Interviewer: What is the target?

Designer: It is SecB from Pseudomonadota, a chaperone that keeps newly made proteins unfolded for export. The site is an exposed strand edge and the partly hydrophobic surface beside it. Every structure and binding effect we discuss is predicted by computation, and none is measured in a laboratory.

Interviewer: The target sequence is: MATNPANGPAASNPPNGQTPQTAPSLQCLAQYTKDFSFENPNAPRSLQPQQQAPNISIQVNVNAKPLAQNDVEVELLIEGKAGEAPNLVFAFELVYGGVFRLNNIPQENVHPVIMIECPRLLFPFGRQIIADAVRQGGFPPLYIDPIDFASLYQQRAAEMAAEQAQPKPVA

The starting design, a 66-residue minibinder, is: QILDKEVSFVITITRRWVPDPDDPDGRGRPVTEVSPDFGESSRELALRGYQALPQYEELVLRPLRQ

Structure prediction before any mutation:
């Protein structure tokens, strides 16, 4: 009587095999400036009005390096300059790193987690370090917009797949 | 190991000023280029700040010339 009349075969639910035993996670164990330089070599003249706003060029390099079984170091290398020699306004180079531990992450997700989530976490700190240095150089601060590392990863993955599938250049 | 060799991505961002056809008397408009092109987010990426030169002259440089 208890559960039998209400618990027929149609009431049987299959076990839910999608419940994880341990949730996947990413831990930032440490982060640090590895190297930083800022140059304003033509000060104080560089602080005077420019007839034309200087061109700015920035290169961002994301490097991931193995450390241990489940640990990686990710570095953001951010180099930039405003203007060009001989009339350089300012230049900077930053190497900002972090150590990350990946827990319970399936192997197929390891590379995207490392190359998307780690630089996403580090980037705001690197951006602020640069903005503060530009401000201390006597200029209004420079902020780089957030970078969509997920879209970047997808583009790089598509480029690698196309390169491996291409047997020879078309003649 | 969870990673067996180094992996690297590189992004280049440039900002230039070009004439603005919708405001020919203005200072022009900034144009940002991002390489590689990774979709709409790369085409909309911008550099903020460091473009207020006239205000910079009035607040910073004019006092320094005293």
């Amino acid at each position: 009587m208890a559960t039998n009349p209400a618990n027929g075969p149609a009431a049987s639910n299959p076990p839910n095999g999608q419940t994880p035993q341990t949730a996947p996670s990413l831990q930032c164990l440490a982060q640090y400036t590895k190297d930083f330089s800022f140059e304003n070599p033509n000060a104080p003249r560089s602080l005077q009005p420019q007839q034309q706003a200087p061109n700015i060029s920035i290169q961002v390099n994301v490097n991931a390096k193995p450390l241990a079984q489940n640990d990686v170091e990710v570095e953001l290398l951010i180099e930039g300059k405003a203007g060009e020699a001989p009339n350089l306004v300012f230049a900077f180079e930053l190497v900002y790193g972090g150590v990350f531990r990946l827990n319970n992450i399936p192997q197929e997700n390891v590379h995207p987690v490392i190359m998307i989530e780690c630089p996403r976490l580090l980037f705001p700190f690197g951006r602020q370090i640069i903005a503060d240095a530009v401000r201390q150089g006597g200029f209004p601060p420079l902020y780089i917009d957030p970078i969509d590392f997920a879209s970047l990863y997808q583009q790089r993955a598509a480029e690698m797949a196309a390169e491996q599938a291409q047997p020879k250049p078309v003649a | 190991q969870i990673l067996d060799k180094e992996v690297s991505f590189v992004i280049t961002i440039t900002r230039r000023w070009v004439p603005d056809p919708d405001d020919p008397d203005g200072r022009g408009r900034p144009v940002t280029e991002v390489s590689p092109d990774f979709g709409e987010s790369s085409r909309e990426l911008a550099l903020r700040g460091y473009q207020a030169l006239p205000q910079y002259e009035e607040l910073v440089l004019r006092p320094l010339r005293q």

How do they fit together?

Designer: The binder's first strand pairs with the target's edge, from I56 to A64, through backbone hydrogen bonds. Binder I2 and L3 anchor one end, while F9, I11 and F38 gather around target L152. The binder's helix lies along the target stretch from P141 to D148. Each trial is compared with the incumbent, the best design so far.

Interviewer: The first trial is L3→I + R48→Y. What happens?

Designer: It scores far below the incumbent, with no reliable pose. In the starting design, binder L3 nestles among target A64, K65, P66, V72 and I114, and helix residue R48 forms a salt bridge with target D145. Isoleucine branches closer to the backbone and tyrosine lacks the charge, so either mutation could be responsible.

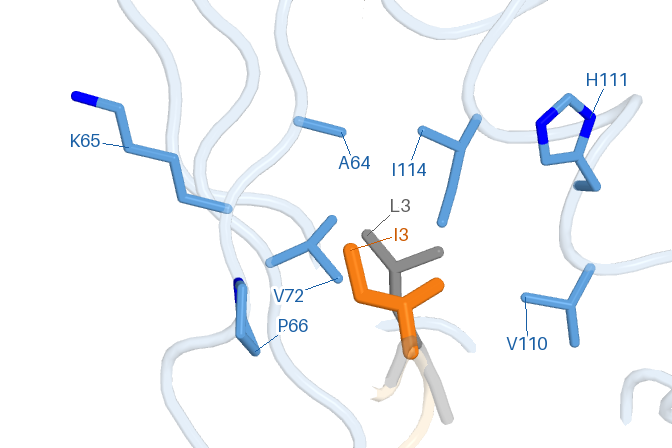
L3→I near target A64, P66, V72 and I114, with the old side chain gray, the new one orange and target residues blue. Each close-up shows one of several predicted models, with close polar atoms joined by dashes; a bond that most other predictions lack is treated as absent in the text.

Interviewer: What about F9→Q, in the binder's first strand?

Designer: The prediction is essentially unchanged, and the incumbent stays. Phenylalanine lies against target M115, L152, Y153 and R156. Glutamine keeps the backbone bond to target V62 and still touches M115 and L152. It gives up Y153 and R156, but packs against V62 and hydrogen-bonds to the M115 backbone, which may compensate.

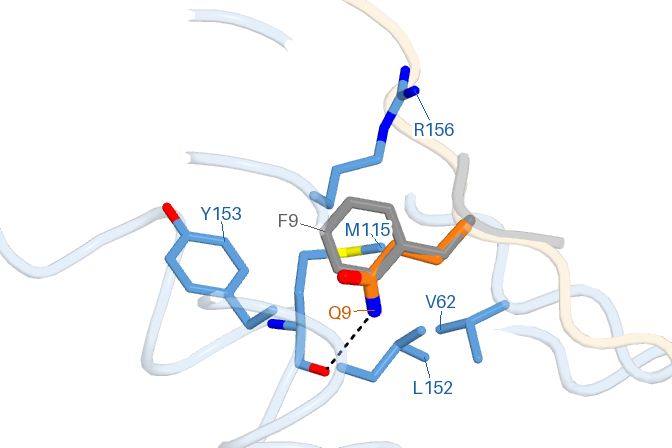
F9→Q with target V62, M115, L152, Y153 and R156.

Interviewer: And A46→L + R48→I, both in the helix?

Designer: That pair is computed to be unfavorable. Binder A46 loses its hydrogen bonds to target D145, and position 48 loses both the salt bridge and a backbone bond to target Y143. The pose shifts, placing the leucine against target H111, Y153, R156, A157 and M160, and the isoleucine against E108. The new packing apparently does not repay the lost polar contacts.

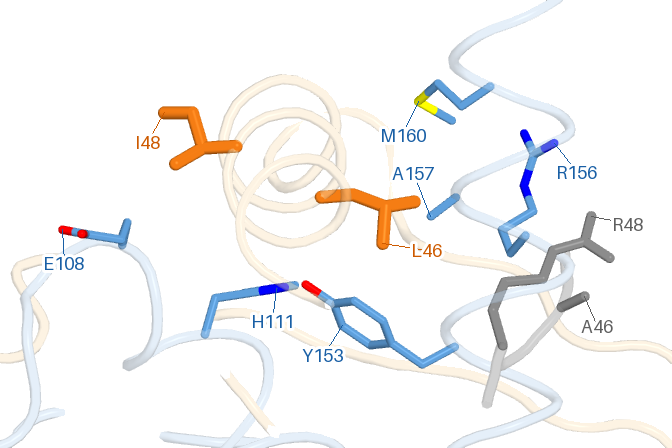
A46→L + R48→I near target E108, H111, Y153 and M160, with the old binder overlaid on the variant's pose.

Interviewer: How does Q1→G + F38→L fare?

Designer: It is a poorer predicted binder. Position 1, at the binder's tip, only grazes the target with either residue. F38, on the second strand, spans target I147, D148, S151, L152 and Q155, whereas leucine reaches only S151 and L152. The reduced coverage is a plausible cause, though the glycine may contribute.

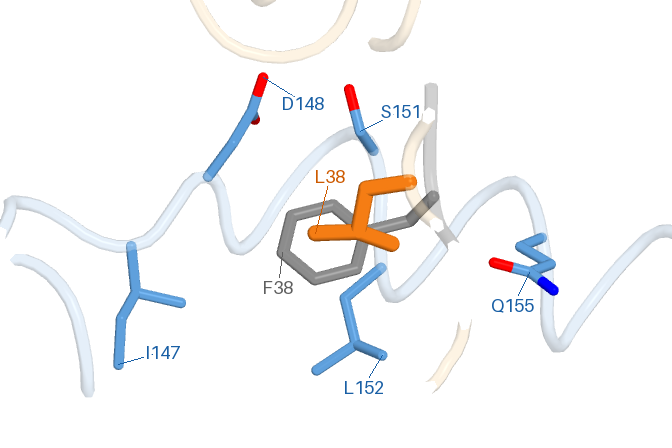
F38→L beside target I147, D148, S151, L152 and Q155.

Interviewer: What does R16→S + F38→N do?

Designer: It is expected to hurt badly, and the model finds no convincing arrangement. In the incumbent, R16, late in the binder's first strand, rests on target N55. Serine is much shorter, and asparagine at 38 offers a small polar group to target I147 and L152. Either change could loosen the fit.

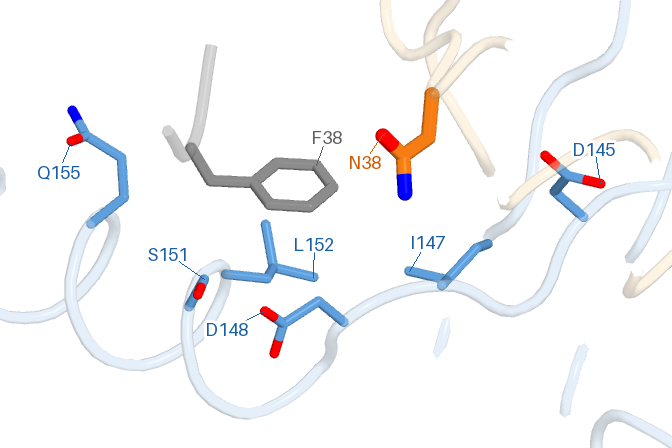
F38→N overlaid on the starting pose, near target I147, D148 and L152.

Interviewer: What about E44→Q in the helix?

Designer: It scores level with the incumbent and is not kept. Both side chains merely brush target D145. Removing a negative charge near an aspartate might seem useful, but the contact is probably too slight to matter.

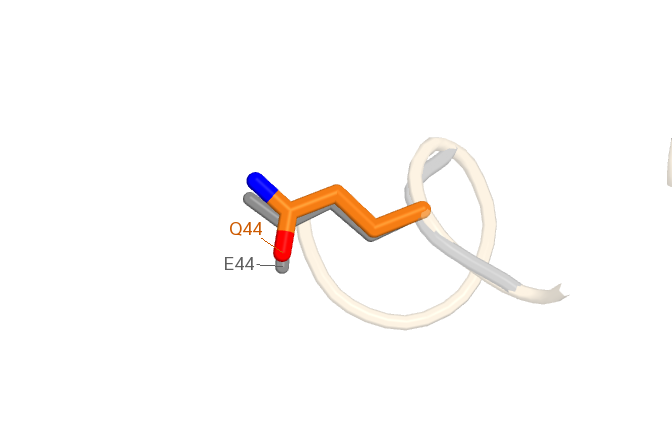
E44→Q, with no target residue close enough to be drawn.

Interviewer: Next is W17→Y + Y50→L.

Designer: This is expected to be a much weaker binder, with no dependable pose. In the incumbent, W17 ends the first strand against target A53, and helix residue Y50 sits among target P54, I56, F90, F139 and L142. Both replacements are smaller and may leave hydrophobic surface uncovered, but their effects cannot be separated.

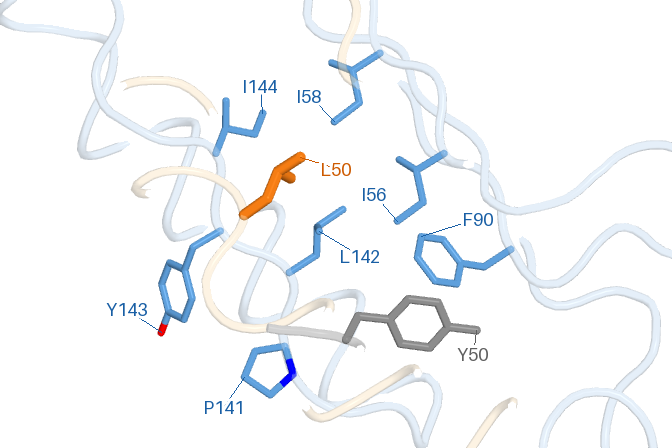
Y50→L overlaid on the starting pose, near target I56, F90, P141 and L142.

Interviewer: And R48→G + Y50→F?

Designer: The variant scores below the incumbent. Neither new residue holds a lasting contact, so the salt bridge to target D145, the backbone bonds to Y143 and P141, and the tyrosine's packing all disappear. Phenylalanine keeps the ring, but glycine removes the charge and tends to destabilize helices, so this need not mean the hydroxyl is essential.

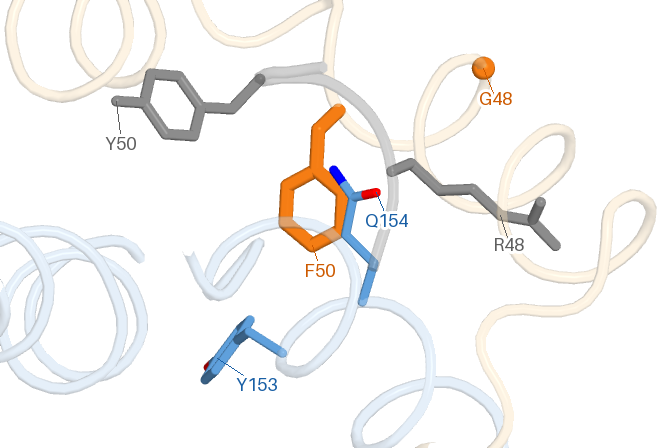
R48→G + Y50→F near target Y153 and Q154, with the old binder overlaid on the variant's pose.

Interviewer: How about Q1→K + F38→H?

Designer: It is computed to be strongly unfavorable, and its placement is uncertain. Binder Q1 only skims target P66 through Q69, so there is little contact to lose there. Histidine keeps a ring at 38 but is more polar, which may suit target I147 and L152 poorly. The lysine's part remains unknown.

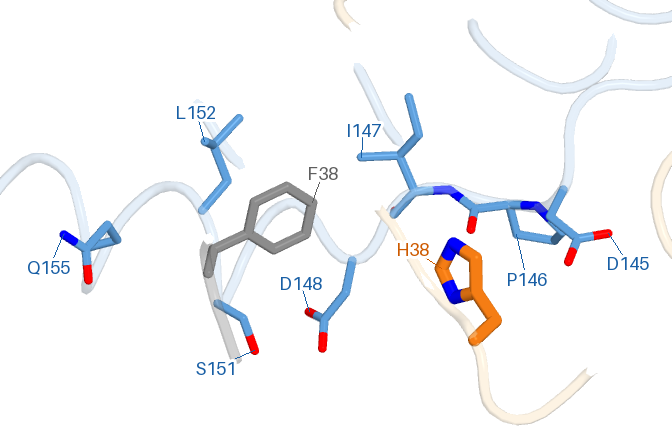
F38→H overlaid on the starting pose, near target D145, I147, D148 and L152.

Interviewer: What comes of F38→S + L64→W?

Designer: A far poorer predicted binder, without a trustworthy pose. Serine is too small to cover the phenylalanine's patch, and tryptophan adds bulk at a helix position with no stable target contact. All these F38 replacements accompany a decline, the polar ones a steeper one. That suggests a large hydrophobic group suits this position, although each comes with a second mutation.

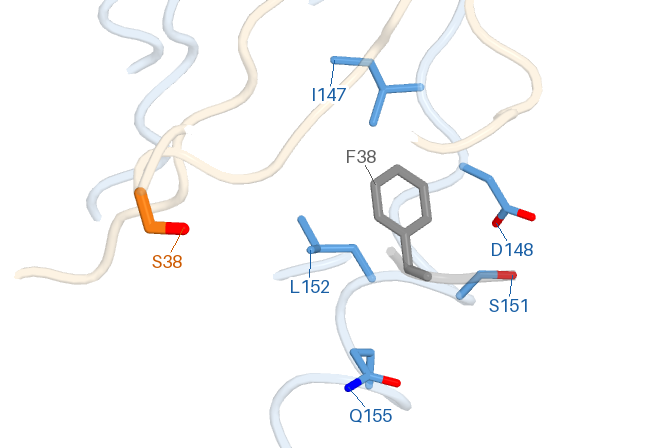
F38→S overlaid on the starting pose, near target I147, S151, L152 and Q155.

Interviewer: Now L3→F + I11→L.

Designer: Together they are expected to hurt. Phenylalanine at binder position 3 touches the same target residues as leucine. At 11, leucine keeps the backbone bond to target V60 and the packing on V60 and I147, but loses L152. Binder I2 gains a hydrogen bond to target Q107, while F38 loses target I147. Thinner packing may explain it, and leucine favors strands less than isoleucine does, but neither mutation is isolated.

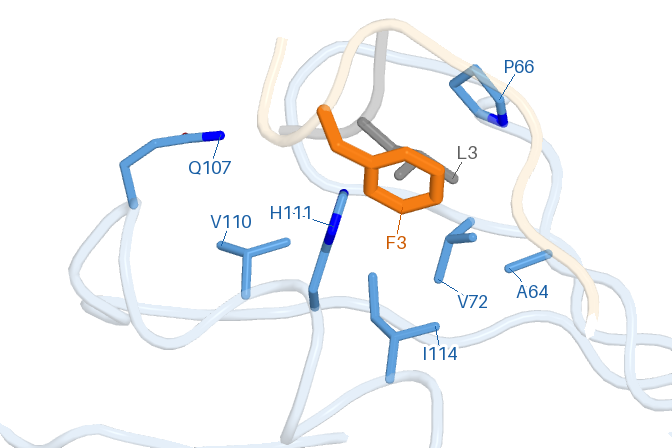
L3→F among target A64, P66, V72, V110 and I114.

Interviewer: What about Y56→F in the helix?

Designer: It scores far below the incumbent, and no clear pose emerges. Binder Y56 has no persistent target contact in the starting design, so the contacts do not explain why removing a hydroxyl costs so much.

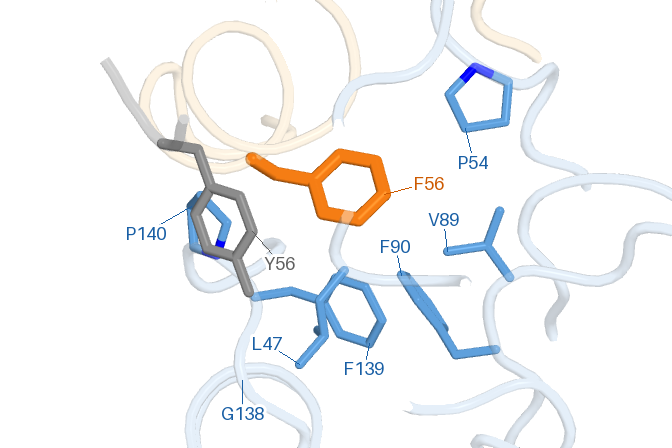
Y56→F overlaid on the starting pose, near target P54, F90, F139 and P140.

Interviewer: And R16→N?

Designer: It is expected to be a much stronger binder and becomes the incumbent. Arginine only rests against target N55, while asparagine both packs there and forms a hydrogen bond. Its short amide may secure this end of the paired strands.

The pose also shifts. Binder V7 gains target H111, I13 gains target I147, and I11 trades its packing on target V60 and I147 for F149, while F9 leaves target R156. The helix now lies toward target M160 and E117. The mutation earns the credit, but the new hydrogen bond may be only part of the reason.

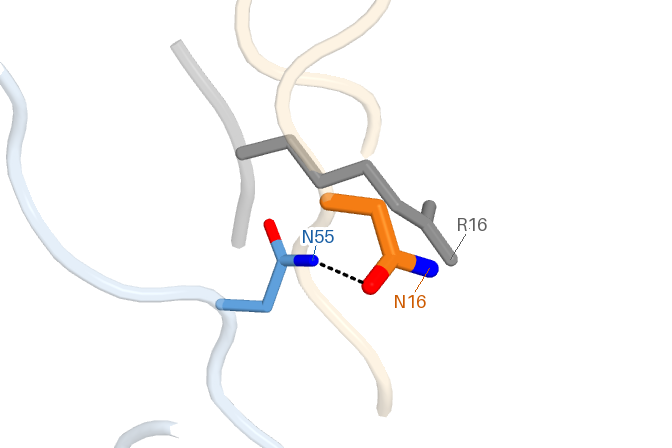
R16→N beside target N55.

Interviewer: With N16 carried forward, what does E6→D do?

Designer: It is computed to be neutral, so E6 stays. This glutamate, in the binder's opening loop, hydrogen-bonds to target N63 and lies against N63 and K65. The shorter aspartate keeps only K65, which suggests the N63 bond is dispensable.

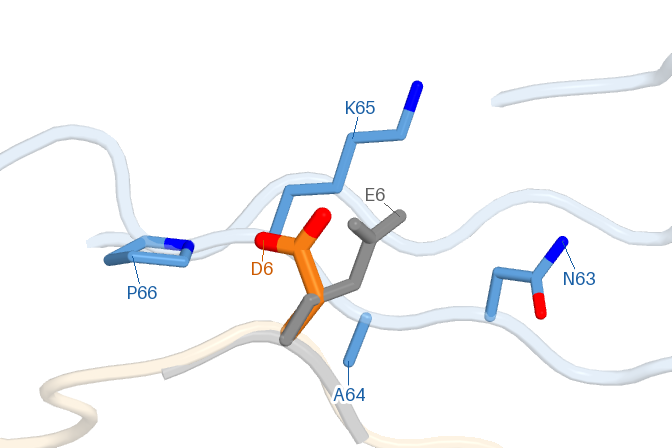
E6→D near target N63, A64, K65 and P66.

Interviewer: How does R43→K + P63→A fare?

Designer: The pair is computed to be favorable, and both mutations join N16 in the new incumbent. Binder R43 packs against target M160 but sits close to the like charge of target R156. Lysine keeps the packing without that close approach. Binder P63 has no regular target contact, and alanine just grazes target P24, but removing a proline may let the helix settle. Nearby, binder L59 gains target P24, and binder V60 replaces L61 against target E117. Either mutation, or both, could supply the gain.

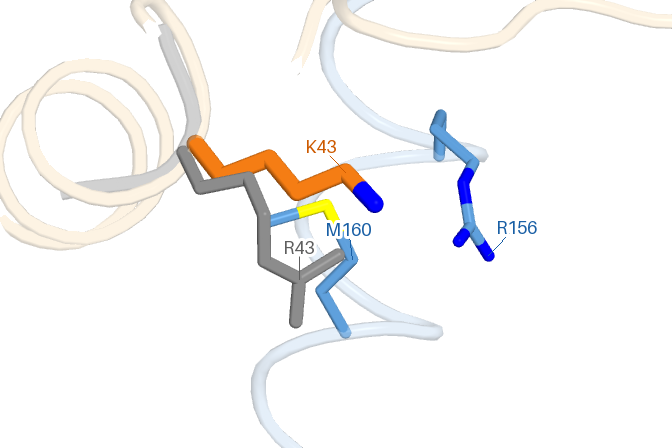
R43→K with target R156 and M160.

Interviewer: And L64→I?

Designer: It scores about the same as the incumbent and is not adopted. Leucine has no consistent target contact at this end of the helix. Isoleucine reaches target L26 and V113, but binder L53 loses target Y153, so the changes may cancel.

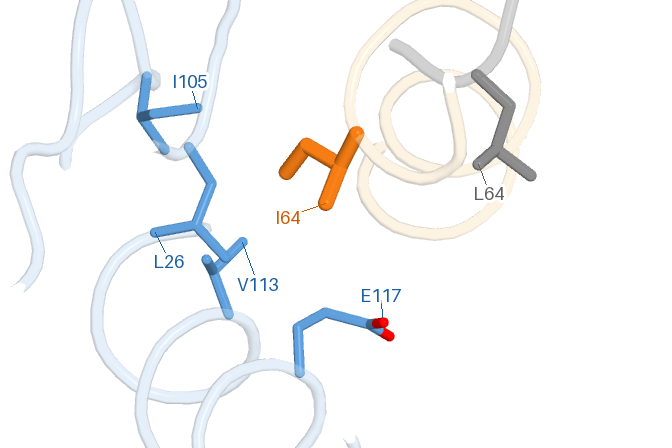
L64→I near target L26, I105, V113 and E117, with the old binder overlaid on the variant's pose.

Interviewer: Which design is best overall?

Designer: The one carrying R16→N + R43→K + P63→A. It scores far above the start, and its interface is predicted with confidence.

Its sequence is: QILDKEVSFVITITRNWVPDPDDPDGRGRPVTEVSPDFGESSKELALRGYQALPQYEELVLRALRQ

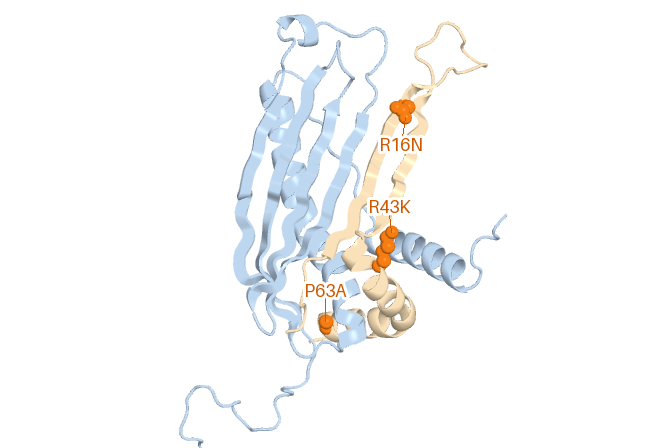
The whole final complex, with the target pale blue, the binder pale orange and the side chains that differ from the start as orange spheres.

Interviewer: What does this target want from a binder?

Designer: The predictions favor a strand whose backbone pairs with the target's edge, through binder V7, F9, I11, I13 and R15. At one end, hydrophobic I2 and L3 cover the surface around target V72. At the other, the clearest gain comes from a short amide at position 16 that bonds to target N55. Position 9 accepts glutamine in the starting pose, and position 6 accepts either acid.

In the best design, aromatic side chains cover the target's helices. Binder F38 meets target H111, Y153 and M160, Y50 meets Q154 and A157, and Y56 packs on P112, V113 and I116 while hydrogen-bonding to E117. Near target R156, binder D37 supplies a complementary charge, and lysine at 43, together with alanine at 63, is preferred to arginine and proline.

The predictions argue against removing the Y56 hydroxyl and, less directly, against small or polar residues at 38 or replacing R48 and Y50. Those warnings come from the starting pose and mostly from paired mutations, so they may not all carry over. Extra hydrophobic contacts alone do not ensure a better predicted binder.